# Antibody variants against a MazG-like domain protein

The target is NTP pyrophosphohydrolase MazG-like domain-containing protein.

Target sequence: MTIRELQEQIRRTYLERDAQRGLERTFLWFVEEVGELARLVKSDGRDPAALQQEFSDVLAWLLSVANLLGVDVETAAHRYANGCPKCQSSPCRCPMR

Starting antibody Fv, numbered sequentially along each chain: VH: QVQLQESGPGLVKPSETLSLTCTVSGFSVSLYDLHWVRQAPGKGLEWLGVIYVVGLTFYNTPFTSRLTISVDTSKNQFSLKLSSVTAADTAVYYCARELFYPFDHWGQGTLVTVSS VL: EIVLTQSPDFQSVTPKEKVTITCRASQSTGNDLHWYQQKPDQSPKLLIKHTSELQSGIPSRFSGSGSGTDFTLTINSLEAEDAATYYCQQSGFGSSTFGQGTKLEIK

The two are predicted to dock like this:
């Protein structure tokens, strides 16, 4: 399954509801889901199943926001296909942050 | 069945505003990214602009000061206004629906002639 | 702004032969390159999306290939109904560009 195939399925499932809710509130739900992921990453005993589910939920909300904005995420991701988009190296050779 | 149909005056006077409407069926204008494209007689395709689901608009650079794209959700229509037209704006005008960047459905086109 | 340059501008072709049309982008598009067919007095028709994906209902004699800046539309066994003008398109967030077109006529 490609990123675009998943984004299309998310669109079929959620776009009408997301459009009714609006961009700003849909983005806030995405931020809340990132907060849930952060809570799981911070947990000492990290539950692998819960972590995997939370990654999928974060991804779904990101794709919902992208659908509202008309951004094709697979195309957007192509800038990373051949290494760092700044230095073009894999691994990246940019200064550490 | 997905259909798009352009409508509007076929003749517009120079310096006036060209107005076109795209009426759609088989989908909601509120759920797709929608485009206008034109083609001068005997020439290639020229992209004019887009309106996104959230209402954000982008216009091709030569048209940014003259072009407005808008949506009327209650009529399931979207429209184009191009101000200050000249003979160079004579073209067949198409509306189109985007799905993940390519335009999968097009209207049949309407010729607009700009002439005194 | 991406400029798309098609080659050739015009080609007279014989049925059953293989035909190749090229599209070159002024900067990399990844795989965001699409192909349309337009017959006289008709709307453009989507043939190939995302470089190589055949649109539903399009004959398998059409294929697309390429990446980055250089893209090709191929008609493997030309039919008389394939006489048309062909356009490549790049579309990104907030912008779209078409090539100048390639006209195919039957000899």
């Amino acid at each position: 399954m490609t990123i675009r195939e998943l984004q299309e399925q998310i669109r079929r499932t959620y776009l009408e509801r997301d459009a009714q809710r609006g961009l700003e509130r849909t983005f806030l739900w995405f931020v809340e889901e990132v907060g849930e992921l952060a809570r799981l990453v911070k947990s000492d005993g990290r539950d692998p199943a819960a972590l995997q589910q939370e990654f999928s939920d974060v991804l779904a909300w990101l794709l919902s926001v992208a659908n509202l904005l008309g951004v094709d995420v697979e195309t957007a991701a192509h800038r990373y296909a051949n290494g760092c988009p700044k230095c073009q190296s894999s691994p990246c050779r940019c200064p550490m942050r | 069945q997905v259909q798009l149909q352009e409508s509007g005056p076929g003749l517009v006077k120079p310096s006036e505003t060209l107005s076109l409407t795209c009426t759609v069926s088989g989908f909601s204008v509120s759920l797709y990214d929608l485009h206008w494209v034109r083609q001068a007689p005997g020439k290639g395709l020229e992209w004019l602009g887009v309106i996104y689901v959230v209402g954000l608009t982008f216009y091709n650079t030569p048209f940014t000061s003259r072009l407005t794209i808008s949506v009327d959700t209650s009529k399931n229509q979207f429209s184009l206004k191009l101000s200050s037209v000249t003979a160079a704006d004579t073209a067949v005008y198409y509306c189109a629906r985007e799905l993940f960047y390519p335009f999968d459905h097009w209207g049949q086109g309407t010729l607009v002639t700009v002439s005194s | 702004e991406i400029v798309l340059t098609q080659s050739p501008d015009f080609q007279s072709v014989t049925p059953k032969e293989k035909v190749t049309i090229t599209c070159r982008a002024s900067q990399s598009t990844g795989n965001d390159l699409h192909w349309y067919q337009q017959k006289p007095d008709q709307s453009p028709k989507l043939l190939i999306k995302h470089t190589s994906e055949l649109q539903s209902g399009i004959p398998s004699r059409f294929s697309g290939s390429g990446s980055g800046t250089d893209f090709t539309l191929t008609i493997n066994s030309l039919e008389a109904e394939d006489a048309a003008t062909y356009y490549c398109q790049q579309s990104g967030f907030g912008s779209s560009t078409f090539g100048q077109g390639t006209k195919l006529e039957i000899k």

All structures and binding outcomes here are computed predictions, and none has been measured.

## 1. Heavy-chain V54→A

The heavy-chain V54→A variant is predicted to associate with the target more readily than the starting design. In CDR-H2, valine rests against target L68. Alanine keeps that contact, reaches target L23 and forms a backbone-to-backbone hydrogen bond with L68, probably because a smaller side chain lets the loop come closer. Heavy-chain V53 also gains contact with target L68, and light-chain F93 with target G70. This variant becomes the working design.

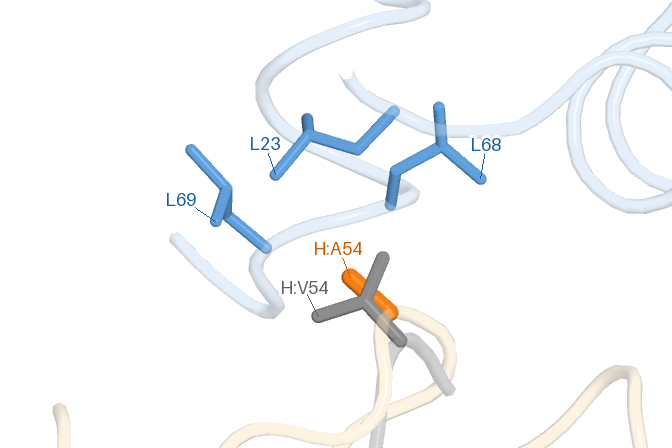
Heavy-chain V54→A, with the old side chain in gray, the new one in orange, and target L23, L68 and L69 in blue. These views use one predicted model apiece and draw its polar contacts as dashes; the text counts only contacts that most of the models share.

## 2. Light-chain N31→D

When light-chain N31→D is put into the working design, predicted affinity holds. This CDR-L1 asparagine only grazes target H78, while aspartate lies near the like charge of target E74. Any repulsion appears to cost little at so loosely engaged a position. The substitution is not kept.

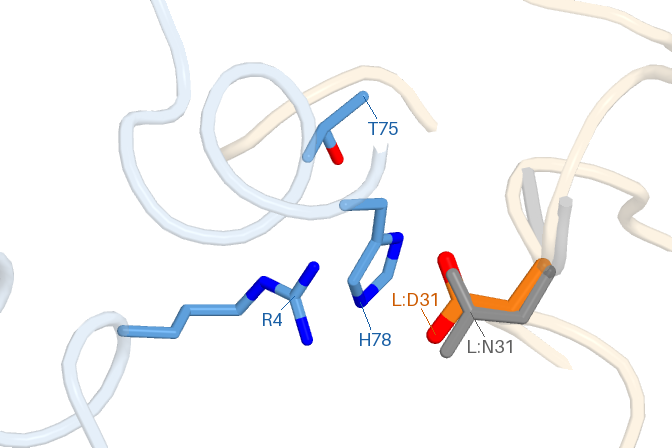
Light-chain N31→D with target R4, T75 and H78.

## 3. Heavy-chain L31→E

If heavy-chain L31→E is made, binding is likely to be far poorer. The CDR-H1 leucine lies against target L15 and E16, and its backbone hydrogen-bonds to target R11. The variant cannot be placed reliably on the target, but a carboxylate would plausibly suit neither nonpolar L15 nor acidic E16. Leucine stays.

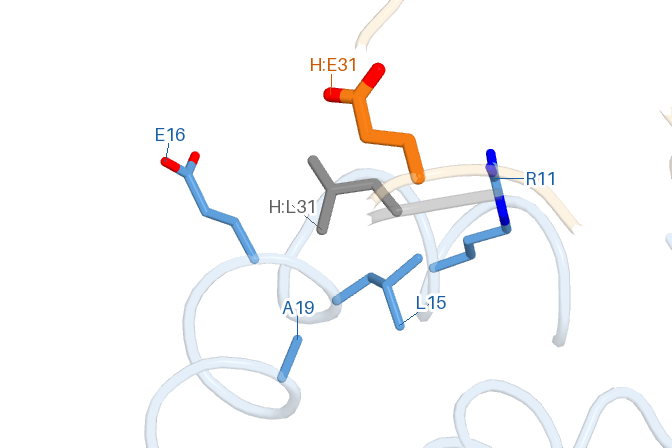
Heavy-chain L31→E with target R11, L15, E16 and A19.

## 4. Light-chain F93→V

Set against the working design, the light-chain F93→V variant is inferior in predicted binding. The CDR-L3 phenylalanine covers target loop residues G70 and V71, whereas valine makes no lasting contact. Heavy-chain F100 also loses target D72, and heavy-chain Y101 loses both target T75 and its hydrogen bond to the D72 backbone. The ring may help seat the neighboring CDR-H3, and valine is rejected.

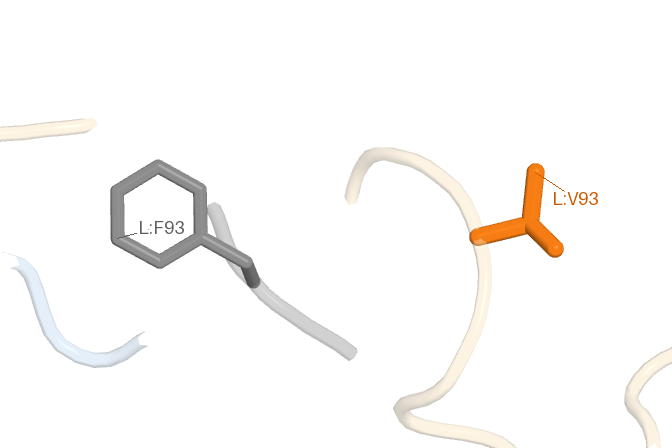
Light-chain F93→V, with the earlier binder laid onto the new pose and no target residue near enough to draw.

## 5. Light-chain F93→W

If we introduce light-chain F93→W, we can expect tighter binding. Tryptophan keeps the contact with target V71, though here not with G70, and adds a hydrogen bond to the backbone of target L69. Its indole offers a broad face together with an NH donor that phenylalanine lacks, which probably explains the gain. The substitution is carried forward.

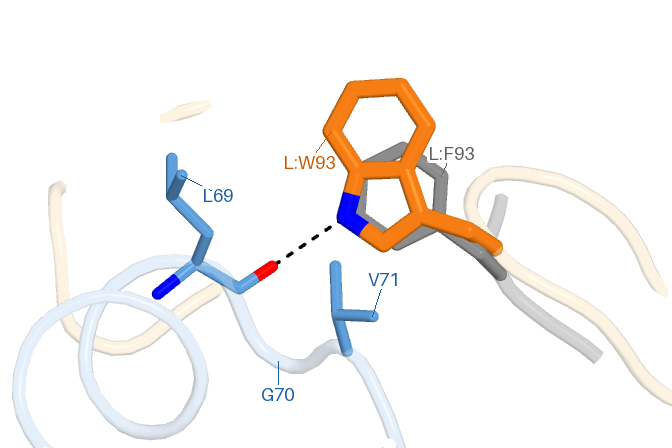
Light-chain F93→W with target L69, G70 and V71.

## 6. Heavy-chain P102→A + light-chain N31→Y

The variant with heavy-chain P102→A + light-chain N31→Y is predicted to associate more readily than the working design. Neither proline nor alanine at this CDR-H3 position steadily touches the target. Tyrosine lies against target H78, as asparagine does in the working design. The adjacent light-chain D32 gains a hydrogen bond to target T75 but also approaches the like charge of target D72. A broader surface against H78 or a freer CDR-H3 could help, but their effects cannot be separated. Both substitutions are kept.

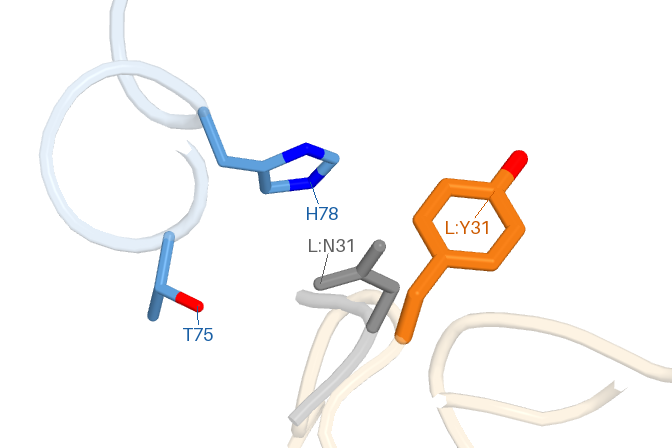
Light-chain N31→Y with target T75 and H78.

## 7. Heavy-chain L99→P

When heavy-chain L99→P is put into the binder, predicted affinity falls. The CDR-H3 leucine leans on target R11, whose long side chain offers nonpolar surface as well as charge. Proline gives up this contact, and light-chain W93 loses the contact it now has with target G70. Shorter reach and a constrained backbone may both contribute. Leucine is retained.

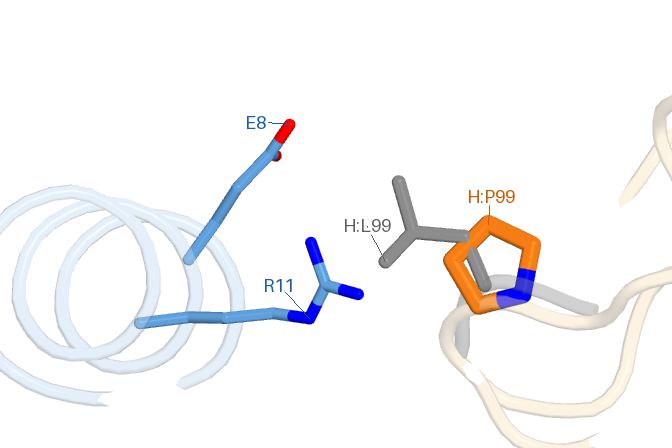
Heavy-chain L99→P with target E8 and R11.

## 8. Heavy-chain F100→D

If heavy-chain F100→D is made, binding is likely to be much poorer. This CDR-H3 phenylalanine spans target R4, Q7 and E8 on a helix and D72 in a loop. No dependable bound arrangement emerges for the variant. Aspartate presumably removes a wide packing surface while bringing negative charge toward E8 and D72. The working design is unchanged.

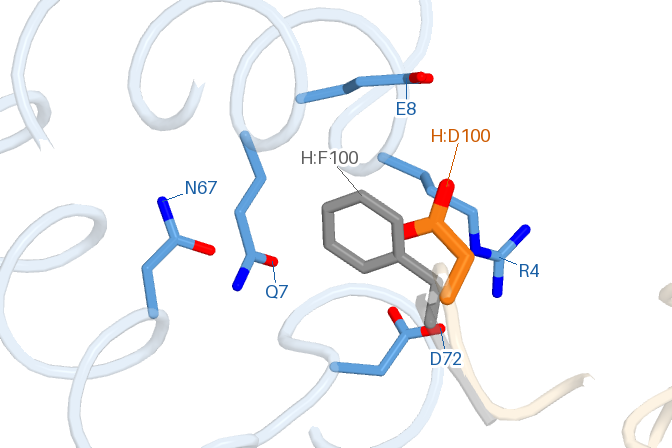
Heavy-chain F100→D, laid onto the earlier design's pose, with target R4, Q7, E8, N67 and D72.

## 9. Heavy-chain L31→I

Compared with the working design, the heavy-chain L31→I variant is about equal in predicted binding. Isoleucine preserves the backbone hydrogen bond to target R11 and the packing against target L15 and E16. Taken with the glutamate result, this suggests that nonpolar character matters more here than exact branching. Leucine remains.

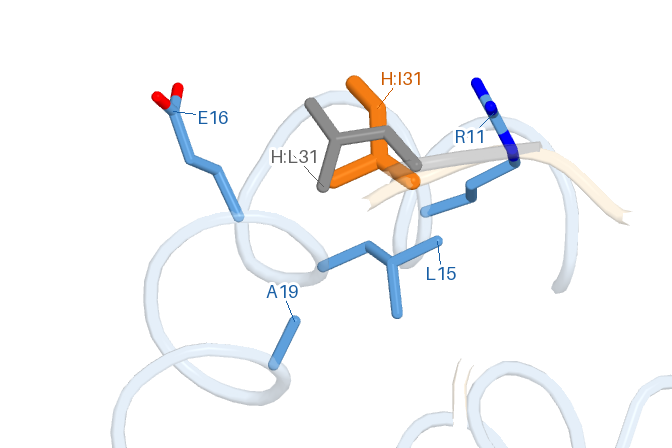
Heavy-chain L31→I with target R11, L15, E16 and A19.

## 10. Light-chain W93→T

If we introduce light-chain W93→T, we can expect looser binding. Tryptophan hydrogen-bonds to the backbone of target L69 and lies over target G70 and V71, and threonine sustains none of this. Like valine, it seems too short to reach the target loop. Tryptophan stays.

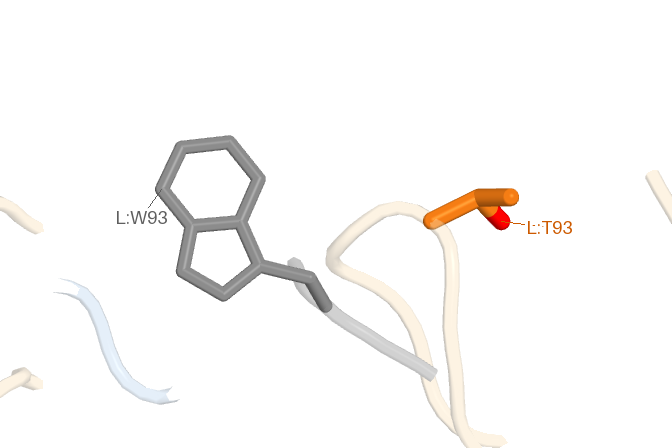
Light-chain W93→T, with the earlier binder laid onto the new pose and no target residue near enough to draw.

## 11. Light-chain G30→F

The light-chain G30→F variant is predicted to associate about as readily as the working design. Where the CDR-L1 glycine only brushes target H78, phenylalanine meets H78 and R79 and makes a backbone hydrogen bond to H78. Light-chain Y31 shifts from target H78 to T75. Light-chain D32 leaves target D72 and trades its hydrogen bond with T75 for a salt bridge with target R4. Gains and losses appear to cancel, and glycine is kept.

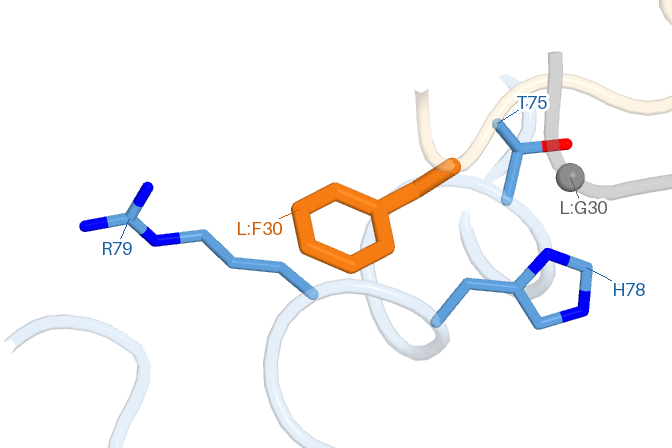
Light-chain G30→F with target T75, H78 and R79.

## 12. Light-chain S91→G

When light-chain S91→G is put into the binder, predicted affinity rises. Neither residue at this CDR-L3 position has a persistent target contact. Light-chain D32 moves away from the like charge of target D72, though it also loses its hydrogen bond to target T75. Relief of repulsion is a possible cause, but the contacts do not clearly explain the gain. The substitution joins the working design.

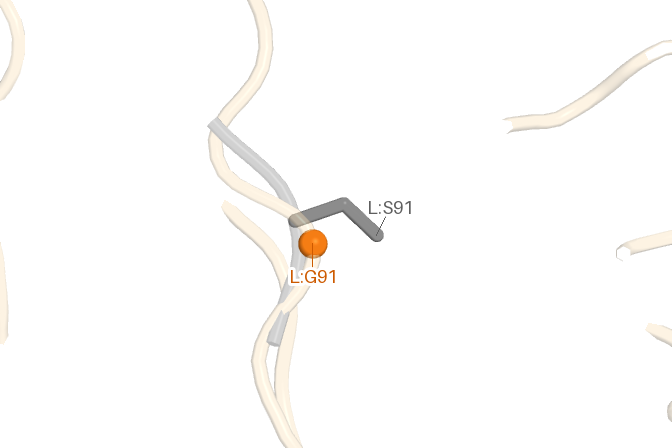
Light-chain S91→G, with no target residue near enough to draw.

## 13. Heavy-chain Y101→N + light-chain G30→Y

If heavy-chain Y101→N + light-chain G30→Y are made, binding is likely to be poorer. The CDR-H3 tyrosine presses on target D72 and T75 and hydrogen-bonds to the D72 backbone, whereas asparagine hardly reaches either. Light-chain Y30 engages target H78 and R79 as phenylalanine does, and light-chain Y31 loses H78. Light-chain D32 gains a salt bridge with target R4 but nears D72. Since a similar ring at light-chain position 30 is neutral in trial 11, losing Y101 is the likelier cause, although it is not tested alone. Neither substitution is kept.

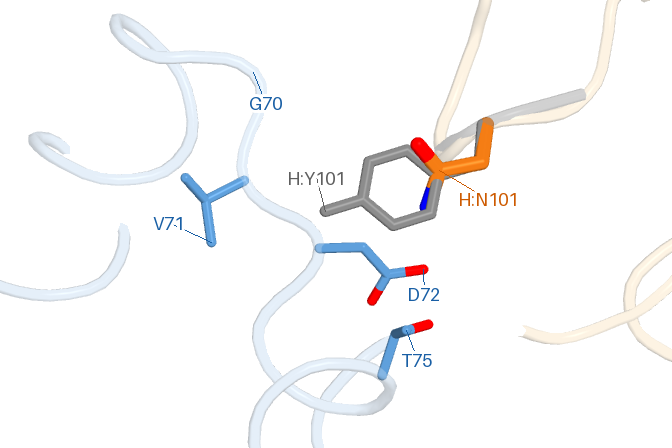
Heavy-chain Y101→N with target G70, V71, D72 and T75.

## 14. Heavy-chain Y52→T

Set against the working design, the heavy-chain Y52→T variant is inferior in predicted binding. The CDR-H2 tyrosine covers target L69 and G70, where a helix gives way to a loop, while threonine reaches only L69. Glycine leaves its backbone open to a flat ring, and losing that fit may explain the decline. Tyrosine is retained.

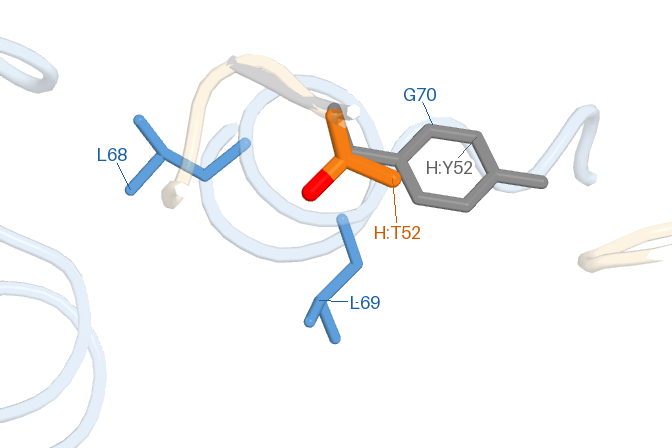
Heavy-chain Y52→T with target L68, L69 and G70.

## 15. Heavy-chain Y52→W + light-chain Y31→R

If we introduce heavy-chain Y52→W + light-chain Y31→R, we can expect much looser binding. Tryptophan still touches target L69 and G70, but arginine loses the tyrosine's contact with target H78 and finds no stable replacement. That loss scarcely explains so large a drop. The bulkier indole may fit poorly, or the new charge may be unfavorable, and neither substitution can be blamed alone. Both are discarded.

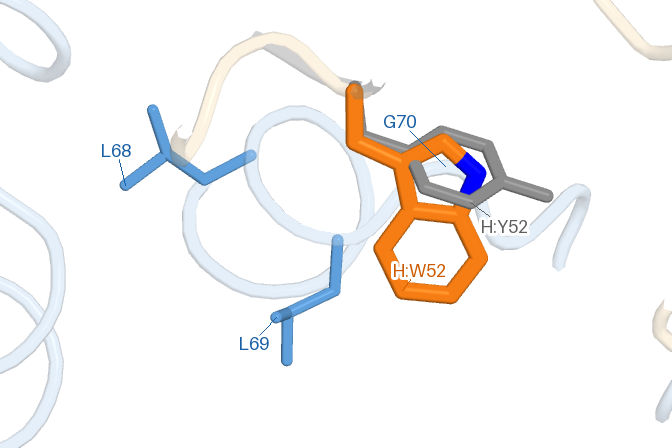
Heavy-chain Y52→W with target L68, L69 and G70.

## 16. Heavy-chain V53→F + heavy-chain F100→N

The variant with heavy-chain V53→F + heavy-chain F100→N is predicted to associate far less readily than the working design. Beforehand, the CDR-H2 valine sits against target L15 and L68, and F100 against target R4, Q7, E8 and D72. The variant's placement is too uncertain to assign contacts. Losing the F100 ring could suffice, in line with trial 8, but crowding at heavy-chain position 53 may contribute. Neither substitution is adopted.

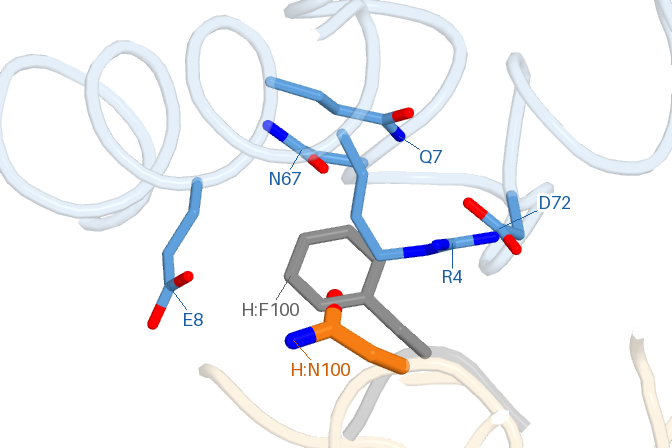
Heavy-chain F100→N, laid onto the earlier design's pose, with target R4, Q7, E8, N67 and D72.

## 17. Heavy-chain F100→K

When heavy-chain F100→K is put into the binder, predicted affinity falls sharply. Lysine still touches target R4, Q7 and D72, but loses E8 and forms no salt bridge with either acid. Since both charges fare badly here, the site seems to favor a broad, uncharged ring despite its polar lining. Phenylalanine stays.

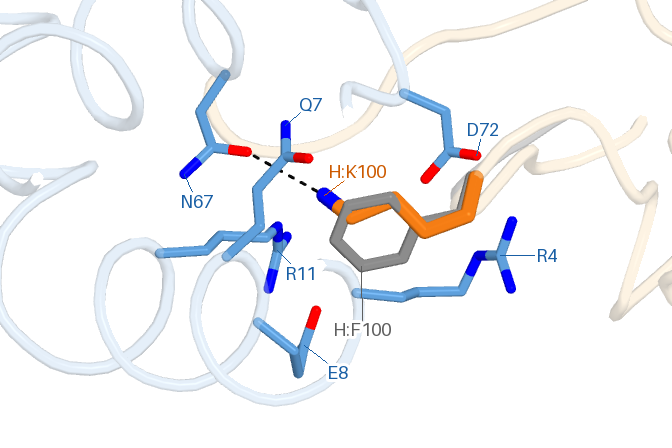
Heavy-chain F100→K with target R4, Q7, E8, R11, N67 and D72.

## What the target favors

The best design carries heavy-chain V54→A + P102→A and light-chain N31→Y + S91→G + F93→W. It is predicted to bind far better than the starting design, and its interface is modelled with confidence.

Final sequence: VH: QVQLQESGPGLVKPSETLSLTCTVSGFSVSLYDLHWVRQAPGKGLEWLGVIYVAGLTFYNTPFTSRLTISVDTSKNQFSLKLSSVTAADTAVYYCARELFYAFDHWGQGTLVTVSS VL: EIVLTQSPDFQSVTPKEKVTITCRASQSTGYDLHWYQQKPDQSPKLLIKHTSELQSGIPSRFSGSGSGTDFTLTINSLEAEDAATYYCQQGGWGSSTFGQGTKLEIK

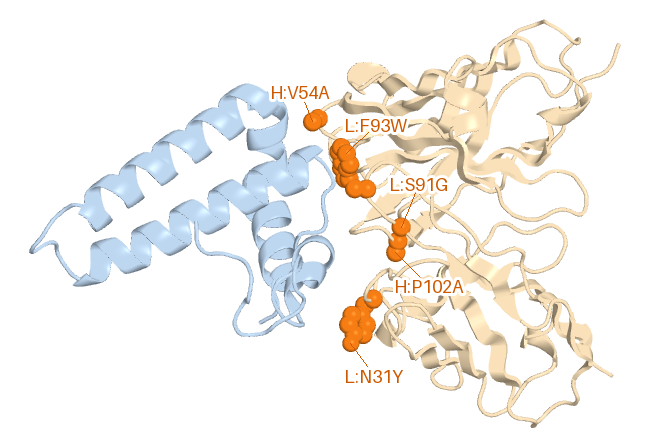
The final complex, with the target in pale blue, the binder in pale orange and the side chains that differ from the start as orange spheres.

The predictions favor aromatic side chains around the target loop from G70 to D72. Heavy-chain F100 links this loop to the helix bearing target R4, Q7 and E8, and heavy-chain Y52 covers target G70. Light-chain W93 and heavy-chain Y101 combine packing with hydrogen bonds to the target backbone.

Along target R11 to E16, they favor aliphatic residues: leucine or isoleucine at heavy-chain 31 and leucine at heavy-chain 99. Beside target L68, they prefer a small alanine at heavy-chain 54. Glycine at light-chain 91 seems to help indirectly, while light-chain Y31 and heavy-chain A102 are supported only as a pair.

The predictions argue against either charge at heavy-chain 100, glutamate at heavy-chain 31, proline at heavy-chain 99, and short side chains at heavy-chain 52, light-chain 93 and probably heavy-chain 101. An extra ring at light-chain 30 adds contacts but brings no predicted gain.